A nanobody against the RES domain-containing protein of Xanthomonadales

The target is a RES domain-containing protein from Xanthomonadales, possibly one domain of a longer chain. The binder is a nanobody of 117 residues, numbered here in simple sequence order and not by an antibody scheme. Everything below, structures and outcomes alike, comes from a structural model: these are likely effects, but none has been tested by experiment.

The site on the target is mixed in character. Loop residues Y53 and S57 to A64 run along one side, with K63 among them, and a second loop, E72 to K75, lies at an edge. H50, Y83 and M118 sit on strands, and E94 and V95 on a helix, giving a partly greasy surface. R98 and Y99 follow in a loop, and P161 and D162 lead into a helix that begins with H163 and H164. A binder therefore meets positive charge, histidines and nonpolar patches close together.

Target sequence: MCWPPTRIAFWRPRSANTVRKRMPAGKPWVSKPPAMRPLAVGPIYWHVYHADYPPLSANPFSKARLALVDPEGGKKSPFGMFYLASDFAGALWEVVLRYVEPDDARNVRVDIATLAGMRAVRLRLRRDGAPVLELGQPGLRMLFAADSPESVAVASLIAEPDHHKTHTEAARLREDLIRVGVGDMPVLAWPSRQHNPSTVYLAYAPPMAADWWELVDEPQPLDTPAGHALIRAELERCGFHWVPLETNATPPPEEP

Starting nanobody sequence: QVQLVESGGGLVQSGDSLRLSCTASGRSFSGLDMGWYRQAPGKRRELVADILWYGSTEYADSVKGRFTISRDNTKDTVYLQMNSLKPEDTAVYYCNAAHELVPLEYWGKGTQVTVSS

Folding the sequences together gives this model.
Amino acid sequence: MCWPPTRIAFWRPRSANTVRKRMPAGKPWVSKPPAMRPLAVGPIYWHVYHADYPPLSANPFSKARLALVDPEGGKKSPFGMFYLASDFAGALWEVVLRYVEPDDARNVRVDIATLAGMRAVRLRLRRDGAPVLELGQPGLRMLFAADSPESVAVASLIAEPDHHKTHTEAARLREDLIRVGVGDMPVLAWPSRQHNPSTVYLAYAPPMAADWWELVDEPQPLDTPAGHALIRAELERCGFHWVPLETNATPPPEEP
Amino acid sequence: QVQLVESGGGLVQSGDSLRLSCTASGRSFSGLDMGWYRQAPGKRRELVADILWYGSTEYADSVKGRFTISRDNTKDTVYLQMNSLKPEDTAVYYCNAAHELVPLEYWGKGTQVTVSS
């Protein structure tokens, strides 16, 4: 029996690996102004922020998925990124739970120091919604045929764990939109990598502004006993058990 | 009170190495992206290197292969190992911490690095 090279014997499925590119070189995101649906007015959108900033502040320092970073490699983008989730679970998993790793007993350790100053707020659009470019299915069909190499590349982009690798494509998207006469960045929408049933929205500022949003309720602090109880409830809903960090005197799990 | 304190700057000769450290206090930084920026006189502040909270790194083209960023979350510390230093690397080096999703940013006061010919 011939001994084949190890990478041949252990290789990943060809079809998945051969089409996991971001976007094919030379292929634009759009070749004409895309037909886009408005961001829905009636739903509640969830946003997490830090108490040192106003709740509707966009983040010009973001290096998260599809951020428009400073093209000169500086510190502050000319755009602010404003991330929203379709529900509370999405907001929690995207912002404060993304680094947790369960052990074999499904215990998780959330470092409560990372919650300091964090607040969740419920938002409703005040007026007609801005256009949404849908990067998940089925809406992605407005840009690319289903199962096309381009659709697979976008699926790979929204699943990419290293956000640095998404920034070049975000910049290309902006350039392609400008080329076809769309001057304002649309809201982007995609399924959350951190909590798959949730949708993530990214609004760029500009054009996003604080007057787009109505706060539905008082913000919910995440660093209080009540906030911890909400986070524990979400973890338990997922079958995880919040246990204390050994060195930080993390509150013990609540007994049933 | 959240603070970032840089150390390890100084005067060195071309070709030397330096190791910068930035220690955070007042909160855990394990969930924050961290980075080093520099500003030479009359120049704009520019990214040198960053390290995202999950360990992904990025470098300015001018320092690739010479500088290495790393972090130790148990000490709330980020490091910049600077090898093969050039006079062009002379600048004030600033530590930065920022949340990728939530508007939240901290800067250190900076540490001077001077590389003589």
């Amino acid at each position: 029996m011939c001994w084949p090279p190890t990478r041949i014997a252990f290789w990943r499925p060809r079809s998945a690996n051969t089409v996991r590119k971001r976007m094919p070189a030379g292929k634009p995101w759009v070749s004409k102004p895309p037909a886009m649906r408005p961001l829905a007015v009636g739903p509640i959108y969830w946003h997490v922020y830090h108490a040192d900033y106003p709740p509707l502040s966009a983040n010009p320092f973001s290096k998260a998925r599809l951020a428009l970073v400073d093209p000169e490699g500086g510190k502050k983008s000319p755009f602010g990124m404003f991330y929203l989730a379709s529900d509370f679970a999405g907001a929690l998993w995207e912002v404060v739970l993304r680094y947790v790793e369960p052990d074999d007993a499904r215990n998780v350790r959330v470092d409560i120091a990372t919650l300091a100053g964090m607040r969740a707020v419920r938002l409703r659009l005040r007026r007609d919604g801005a256009p949404v470019l849908e990067l998940g299915q089925p809406g992605l069909r407005m840009l690319f045929a289903a199962d096309s190499p381009e659709s697979v590349a976008v699926a790979s982009l929204i699943a990419e764990p290293d956000h640095h690798k998404t920034h070049t494509e975000a910049a290309r998207l902006r350039e392609d939109l400008i080329r076809v006469g769309v001057g304002d960045m649309p809201v982007l929408a995609w399924p959350s990598r951190q909590h798959n049933p949730s949708t993530v929205y990214l609004a760029y500022a500009p054009p996003m502004a604080a007057d787009w949003w109505e706060l539905v309720d008082e913000p919910q602090p995440l660093d209080t006993p009540a906030g911890h109880a909400l986070i524990r409830a979400e973890l338990e809903r997922c079958g995880f058990h919040w246990v204390p960090l050994e060195t930080n005197a993390t509150p013990p799990p609540e007994e049933p | 009170q959240v603070q970032l304190v840089e150390s390890g700057g100084g005067l060195v000769q071309s070709g030397d190495s330096l190791r910068l450290s930035c220690t955070a206090s007042g909160r855990s930084f394990s969930g924050l992206d961290m980075g080093w920026y520099r500003q030479a006189p009359g120049k704009r502040r520019e990214l040198v290197a960053d390290i995202l909270w999950y360990g992904s790194t990025e470098y300015a083209d001018s320092v690739k292969g010479r500088f290495t960023i790393s972090r130790d979350n148990t000490k709330d510390t980020v490091y910049l190992q600077m090898n093969s230093l050039k006079p062009e690397d002379t600048a004030v080096y600033y530590c930065n911490a920022a949340h990728e999703l939530v508007p939240l940013e901290y800067w250190g006061k900076g540490t001077q690095v001077t590389v003589s010919s």

In the starting complex, D50 in CDR2 formed a salt bridge with the target's K63, and E100 in CDR3 formed one with R98. L101 and V102 of CDR3 lay against the nonpolar surface, while L52, W53, Y54, S56 and E58 of CDR2 covered K63, R98, Y99 and the stretch from P161 to H164.

The first mutant was W53F. W53, in CDR2, rested against the target's R98 and Y99. Predicted binding was unchanged, and the parent sequence stayed as it was. F53 kept its contact with R98 but lost the one with Y99. Phenylalanine is smaller but still aromatic, which probably let it stand in for tryptophan here.

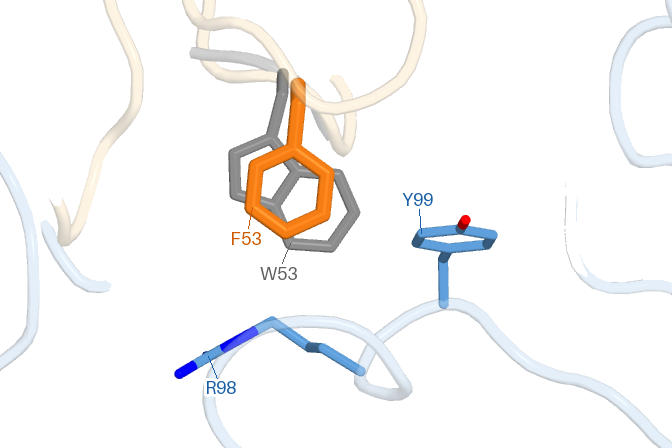
Close-up of W53F beside target residues R98 and Y99, with the old side chain in gray, the new one in orange and the target in blue. In every panel, a dashed line is a polar contact in that particular model; the text counts only contacts that most of the models share.

Next came L101W, in CDR3. L101 sat among A64, Y83 and V95 of the target. The modelled affinity neither rose nor fell, so the parent was kept. W101 reached further, touching Y83, L84, E94, V95 and V200, but gave up A64. The wider nonpolar contact brought no predicted gain, and the contacts don't show why.

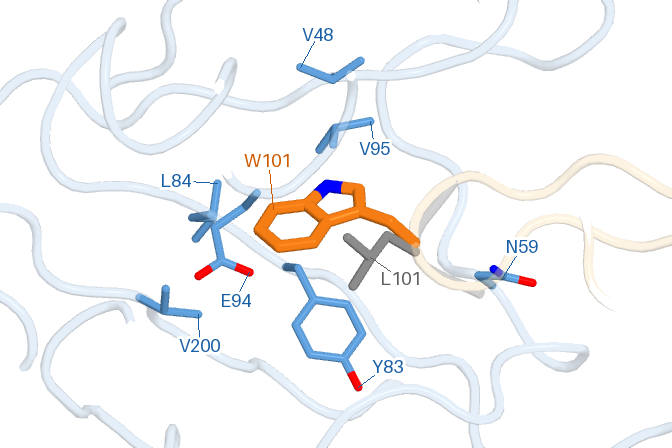
Close-up of L101W with target residues V48, N59, Y83, L84, E94, V95 and V200.

The following mutant joined two changes, F29I/Y54L. F29, in CDR1, had no steady contact with the target. Y54, in CDR2, used its side chain to hydrogen-bond to the backbone of P161 and H163, and lay against D162. Predicted binding improved, and this double mutant became the parent sequence. The binder shifted on the target. I29 still made no steady contact, and L54 now touched P161 alone. Leucine and proline are both nonpolar, a reasonable match, but hydrogen bonds were lost, so the contacts alone don't explain the gain. Nor can it be assigned to either change.

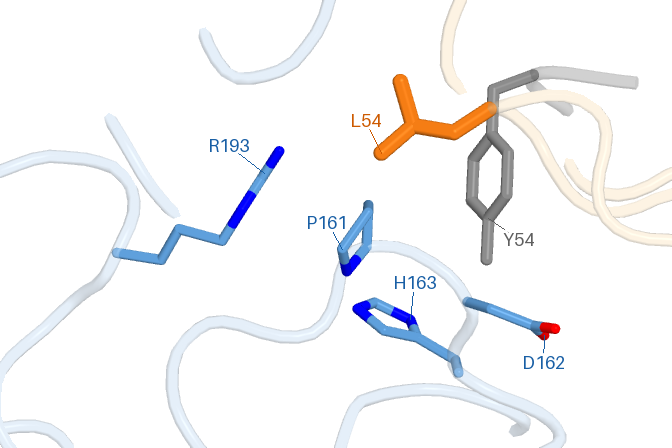
Close-up of Y54L with target residues P161, D162, H163 and R193.

A98W replaced a small CDR3 residue that only grazed the target's K75. Predicted affinity fell, and the parent stayed in place. W98 did find partners: its side chain hydrogen-bonded to the backbone of F61 and lay over K63 and K75. The extra contacts evidently didn't pay for themselves in the model; the sheer size of tryptophan may have been the cost.

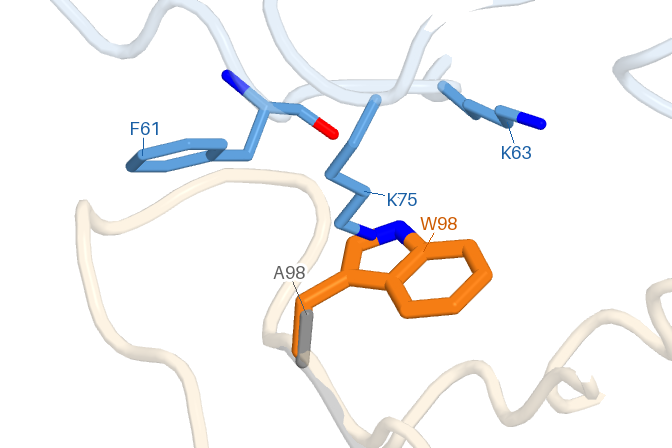
Close-up of A98W with target residues F61, K63 and K75.

L52N/T57W altered two CDR2 positions. L52 covered H163 and H164, while T57 only brushed H164. The pair reduced predicted binding and wasn't carried forward. N52 made a hydrogen bond to D162 but no longer covered the histidines, and W57 had no steady contact at all. Nearby, D50 and S56 both lost their hydrogen bonds to H164. Trading a nonpolar side chain for a polar one probably cost coverage of the histidines, though the two changes weren't tested apart.

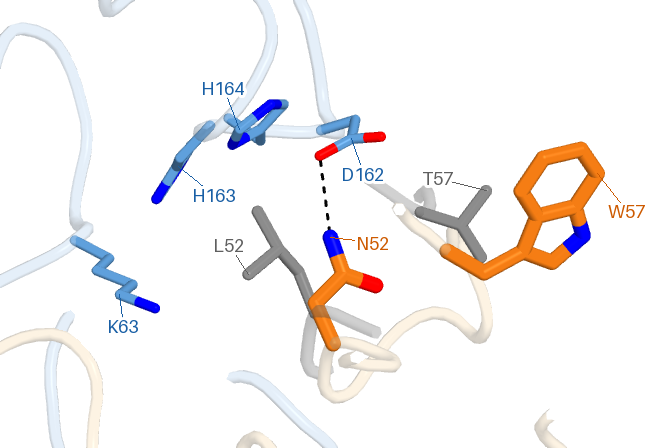
Close-up of L52N and T57W with target residues K63, D162, H163 and H164.

Four changes came together in G26L/L52S/E58K/E100A. G26, in CDR1, was a marginal neighbor of A113. L52 covered H163 and H164, and E58 lay against H164. E100 did the most: a salt bridge with R98, a side-chain hydrogen bond to H163, a backbone hydrogen bond to S62, and contact with K63 and A64. Predicted binding was greatly reduced, and the parent was retained. The model gave no reliable placement for this mutant, so its new contacts can't be described. Alanine can't form a salt bridge, so the loss of E100's charge is a plausible contributor, but the blame can't be divided among the four.

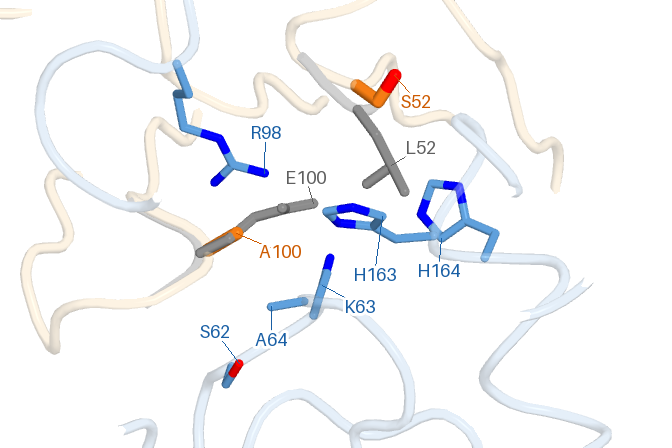
Close-up of E100A and L52S with target residues S62, K63, A64, R98, H163 and H164.

G31N/E58N/A98G/L104F also spread its changes across the loops. G31, in CDR1, came close to Y99, E58 lay against H164, A98 was near K75, and L104, in CDR3, touched H50. This mutant was predicted to bind far less well, and the parent sequence stood. The binder moved on the target. N58 still touched H164, N31 lay loosely near H50, T114 and A116, G98 had no steady contact, and F104 turned to Y53. The binder's R27 formed a salt bridge with its own D52 no longer being possible, since position 52 was leucine; the D52 that R27 did pair with, in a new salt bridge, was the target's. S28 lost its contacts with D111. With four changes and a moved binder, no single cause stands out.

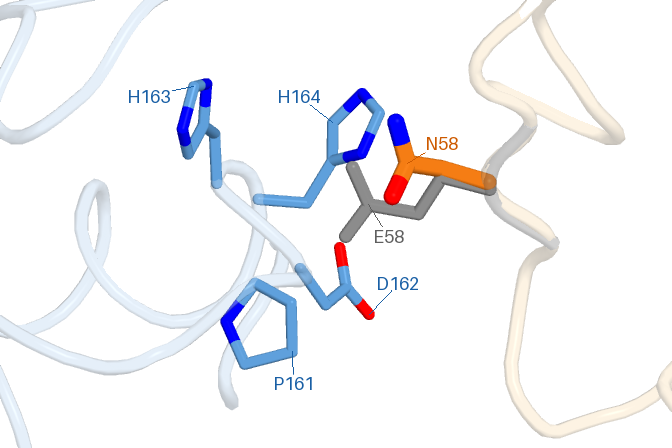
Close-up of E58N, with the old binder laid onto the new pose, near target residues P161, D162, H163 and H164.

In S30G/W53Q/A98E/H99M, two residues near Y99 were altered along with two in CDR3. S30 touched Y99, and W53 lay against R98 and Y99. A98 was near K75, and H99 hydrogen-bonded through its side chain to the backbone of V95. The modelled affinity dropped sharply, leaving the parent unchanged. E98 gained salt bridges with K63 and K75, and M99 settled against M118, but Q53 kept only a loose hold on R98 and E100 lost its salt bridge with R98. The binder also shifted. Glutamine lacks tryptophan's aromatic surface, which may have weakened this side of the interface, but the changes were made together.

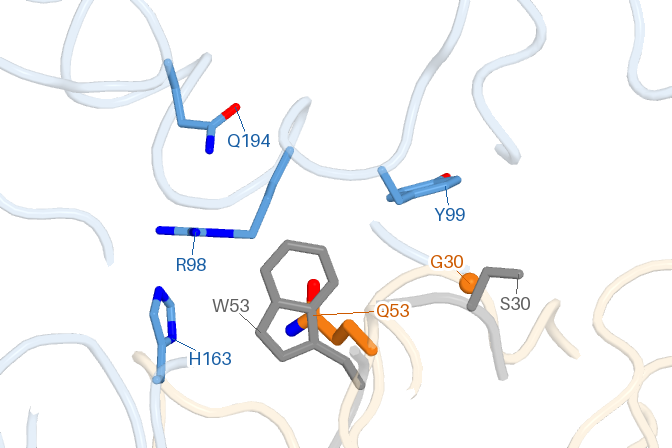
Close-up of W53Q and S30G with target residues R98, Y99, H163 and Q194.

L52F/L54W/S56R/E58Q changed four CDR2 residues at once. L52 covered H163 and H164, and L54 touched P161. S56 hydrogen-bonded to D162 and H164, and E58 lay against H164. Predicted binding fell a long way, and the parent was kept. F52 held on to H164 only. W54 touched P161 and D162 and hydrogen-bonded to the backbone of P161, but R56 had no steady contact, despite the acidic D162 nearby, and Q58 made only glancing ones. D50 lost its hydrogen bond to H164 as the binder shifted. The set may simply have been too disruptive; it can't be separated into parts.

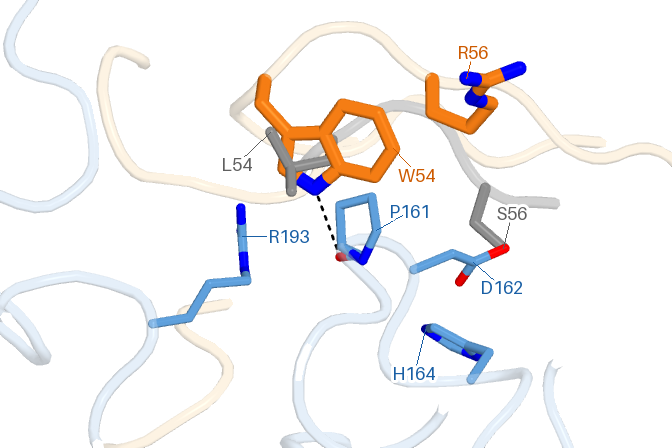
Close-up of L54W and S56R with target residues P161, D162, H164 and R193.

E58Y was a single change in CDR2, at a glutamate lying against H164. Predicted binding was much reduced, and the parent sequence remained. Y58 still touched H164, and L47 gained contact with G73, while S56 lost its hydrogen bond to H164. Tyrosine is bulkier than glutamate and carries no charge, and either might matter, but the contacts don't account for so large a drop.

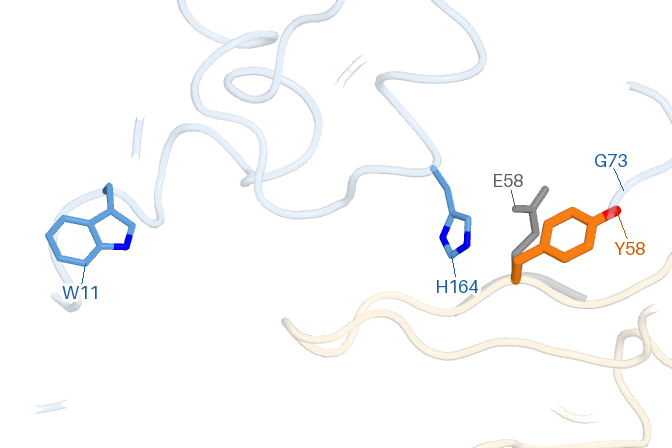
Close-up of E58Y with target residues W11, G73 and H164.

S56Y was also made alone. S56 hydrogen-bonded to D162 and H164 and lay against D162. Predicted binding improved, and S56Y joined the parent sequence. Y56 gave up both hydrogen bonds and instead covered P161 and D162, while E100 gained contact with H163. The larger aromatic side chain probably made up in contact area for the lost hydrogen bonds.

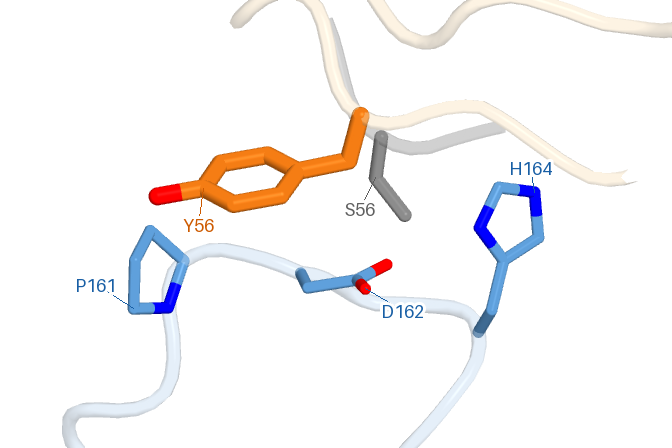
Close-up of S56Y with target residues P161, D162 and H164.

S28N/L101E paired a CDR1 change with one in CDR3. S28 touched D111 and hydrogen-bonded to it through its backbone, and L101 lay among A64, Y83 and V95. The mutant was predicted to bind about as well as its parent, which was kept. N28 preserved both contacts with D111. E101 touched only Y83 and sat close to the like-charged E94, while E100 gained a backbone hydrogen bond to N59. A charge in this nonpolar spot would be expected to cost something, yet the pair showed no net loss; the new hydrogen bond may have offset it.

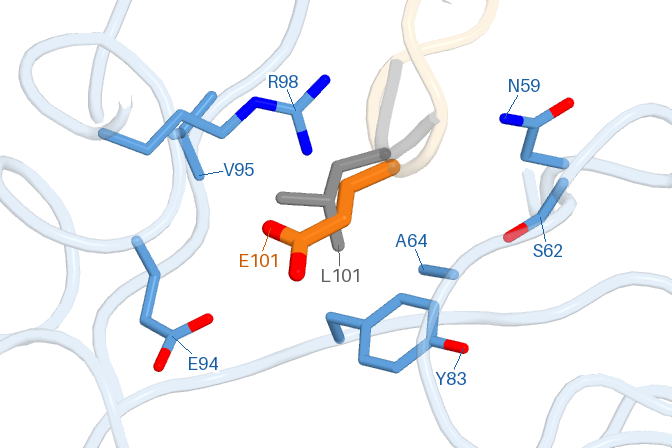
Close-up of L101E with target residues N59, S62, A64, Y83, E94, V95 and R98.

A98V revisited the small CDR3 residue near K75. Predicted affinity held level, and the parent was not replaced. V98 came near F61 instead. Around it, L52 gained contact with K63 and H99 gained a backbone hydrogen bond to N59, while S28 lost its contact with D111 and E100 its contact with H163. Gains and losses seem to have roughly cancelled.

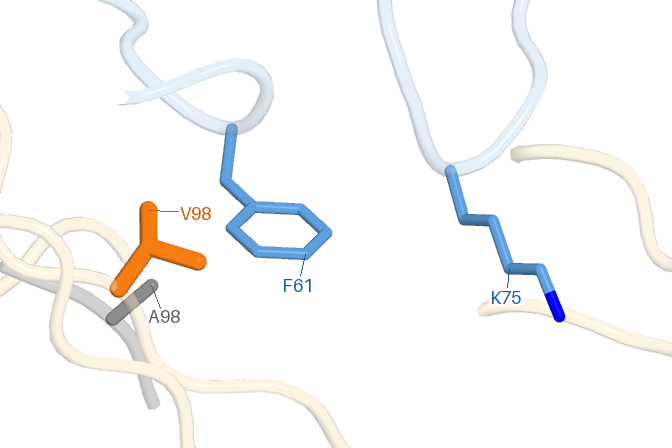
Close-up of A98V with target residues F61 and K75.

N96W, in CDR3, replaced an asparagine that hydrogen-bonded to K75. Again the prediction was no change, and the parent stayed. W96 lay against K63 instead. L47 gained a backbone-to-backbone hydrogen bond with G73, and L52 gained contact with K63, but E100 lost its contact with H163. One lysine contact had in effect been exchanged for another.

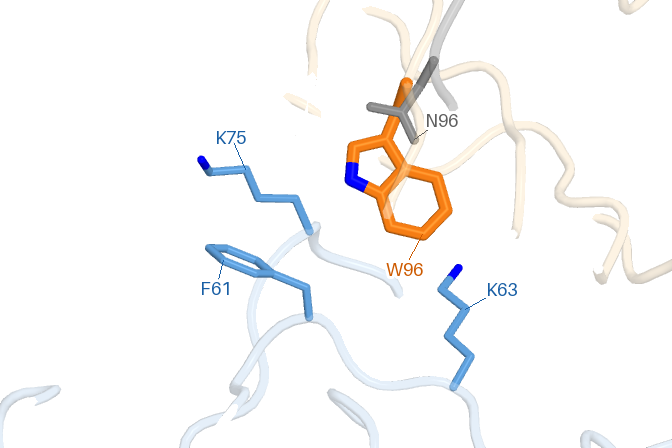
Close-up of N96W with target residues F61, K63 and K75.

E58K/A98V/L101F/V102I joined one CDR2 change to three in CDR3. E58 lay against H164, and A98 was near K75. L101 sat among A64, Y83 and V95, and V102 touched Y49 and M118. Predicted binding improved, and all four changes entered the parent sequence. K58 still lay against H164, V98 touched F61 and K63, and F101 kept Y83 and V95. I102 reached H50, Y53 and M118 and gained a backbone hydrogen bond to N59. The binder shifted, Y37 picked up a hydrogen bond to K63, and R27 and S28 lost contacts at the CDR1 edge. Larger nonpolar side chains facing a nonpolar surface are a likely part of the gain, but the four changes weren't separated.

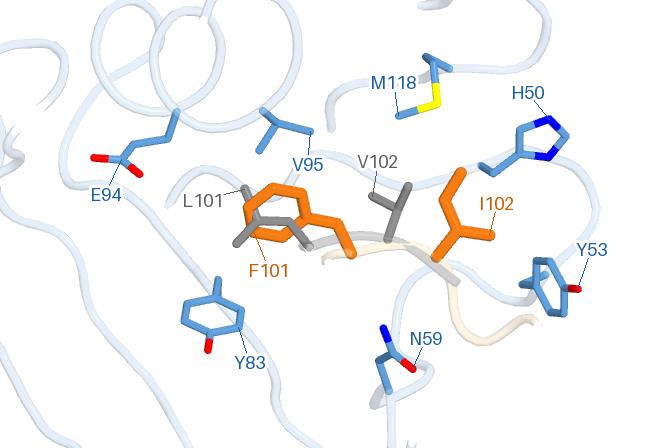
Close-up of L101F and V102I with target residues H50, Y53, N59, Y83, E94, V95 and M118.

L54Y/Y56R/H99F/E105L put tyrosine back at position 54 and altered three other residues. L54 was only near R98, and Y56 covered P161 and D162. H99 made a backbone hydrogen bond to N59, and E105 touched F61. Predicted binding was greatly reduced, and the parent was kept. The model didn't settle on a trustworthy arrangement, so the new contacts are unknown. Losing the aromatic Y56 may have hurt, but nothing here isolates it.

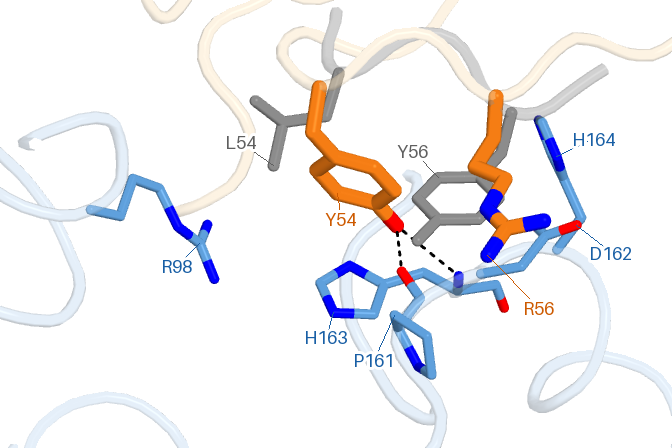
Close-up of Y56R and L54Y with target residues R98, P161, D162, H163 and H164.

That was the last mutant, and the best design overall was the parent it was compared with. It carried F29I, Y54L, S56Y, E58K, A98V, L101F and V102I, and was predicted to bind far better than the starting nanobody.

Final nanobody sequence: QVQLVESGGGLVQSGDSLRLSCTASGRSISGLDMGWYRQAPGKRRELVADILWLGYTKYADSVKGRFTISRDNTKDTVYLQMNSLKPEDTAVYYCNAVHEFIPLEYWGKGTQVTVSS

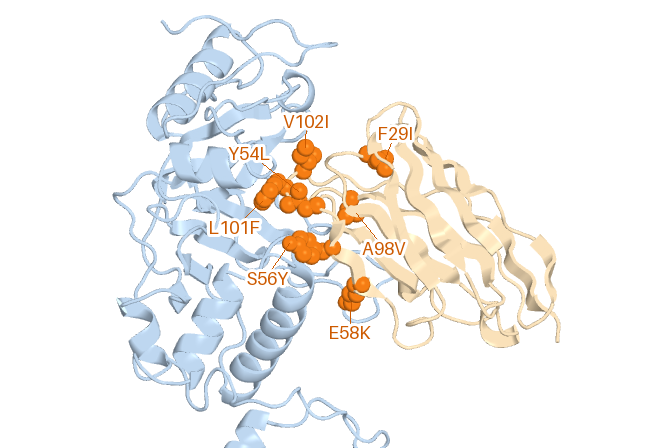
The whole final complex, with the target in pale blue, the binder in pale orange and the side chains that differ from the start as orange spheres.

What this target wants, as far as the predictions go, is a binder that pairs charges in the middle and covers nonpolar surface around them. The modelled interface rests on D50, bridged to the target's K63, and E100, bridged to R98 and hydrogen-bonded to H163. D50 was never varied, and E100 was lost only within a poor group of four, so keeping both acids is sensible but not proven.

In CDR2, the predictions favor leucine at 52, since every mutant that replaced it did worse, though always with other changes. Position 53 favors an aromatic side chain: phenylalanine matched tryptophan, while glutamine appeared only in a poor group. Position 56 gives the clearest lesson, because tyrosine helped on its own; arginine there appeared only in poor groups. At 54, leucine came in with an improvement, and the larger tryptophan and tyrosine later appeared in poor groups. At 58, tyrosine is best avoided, as it was harmful alone. Lysine belongs to the best design but also to one of the poorest mutants, so its own worth is open.

In CDR3, position 98 favors a small or medium nonpolar residue: valine was neutral alone, and tryptophan was harmful. Position 101 is more forgiving than its surroundings suggest, with tryptophan neutral and glutamate neutral alongside S28N; phenylalanine is present in the best design. Isoleucine at 102 suits the surface around H50, Y53 and M118, though it was only tested in company. Replacing H99, L104 or E105 was never favorable, but each was changed only alongside others. More broadly, the predictions warn against judging a change by its new contacts alone: W98 gained several and still lost predicted affinity.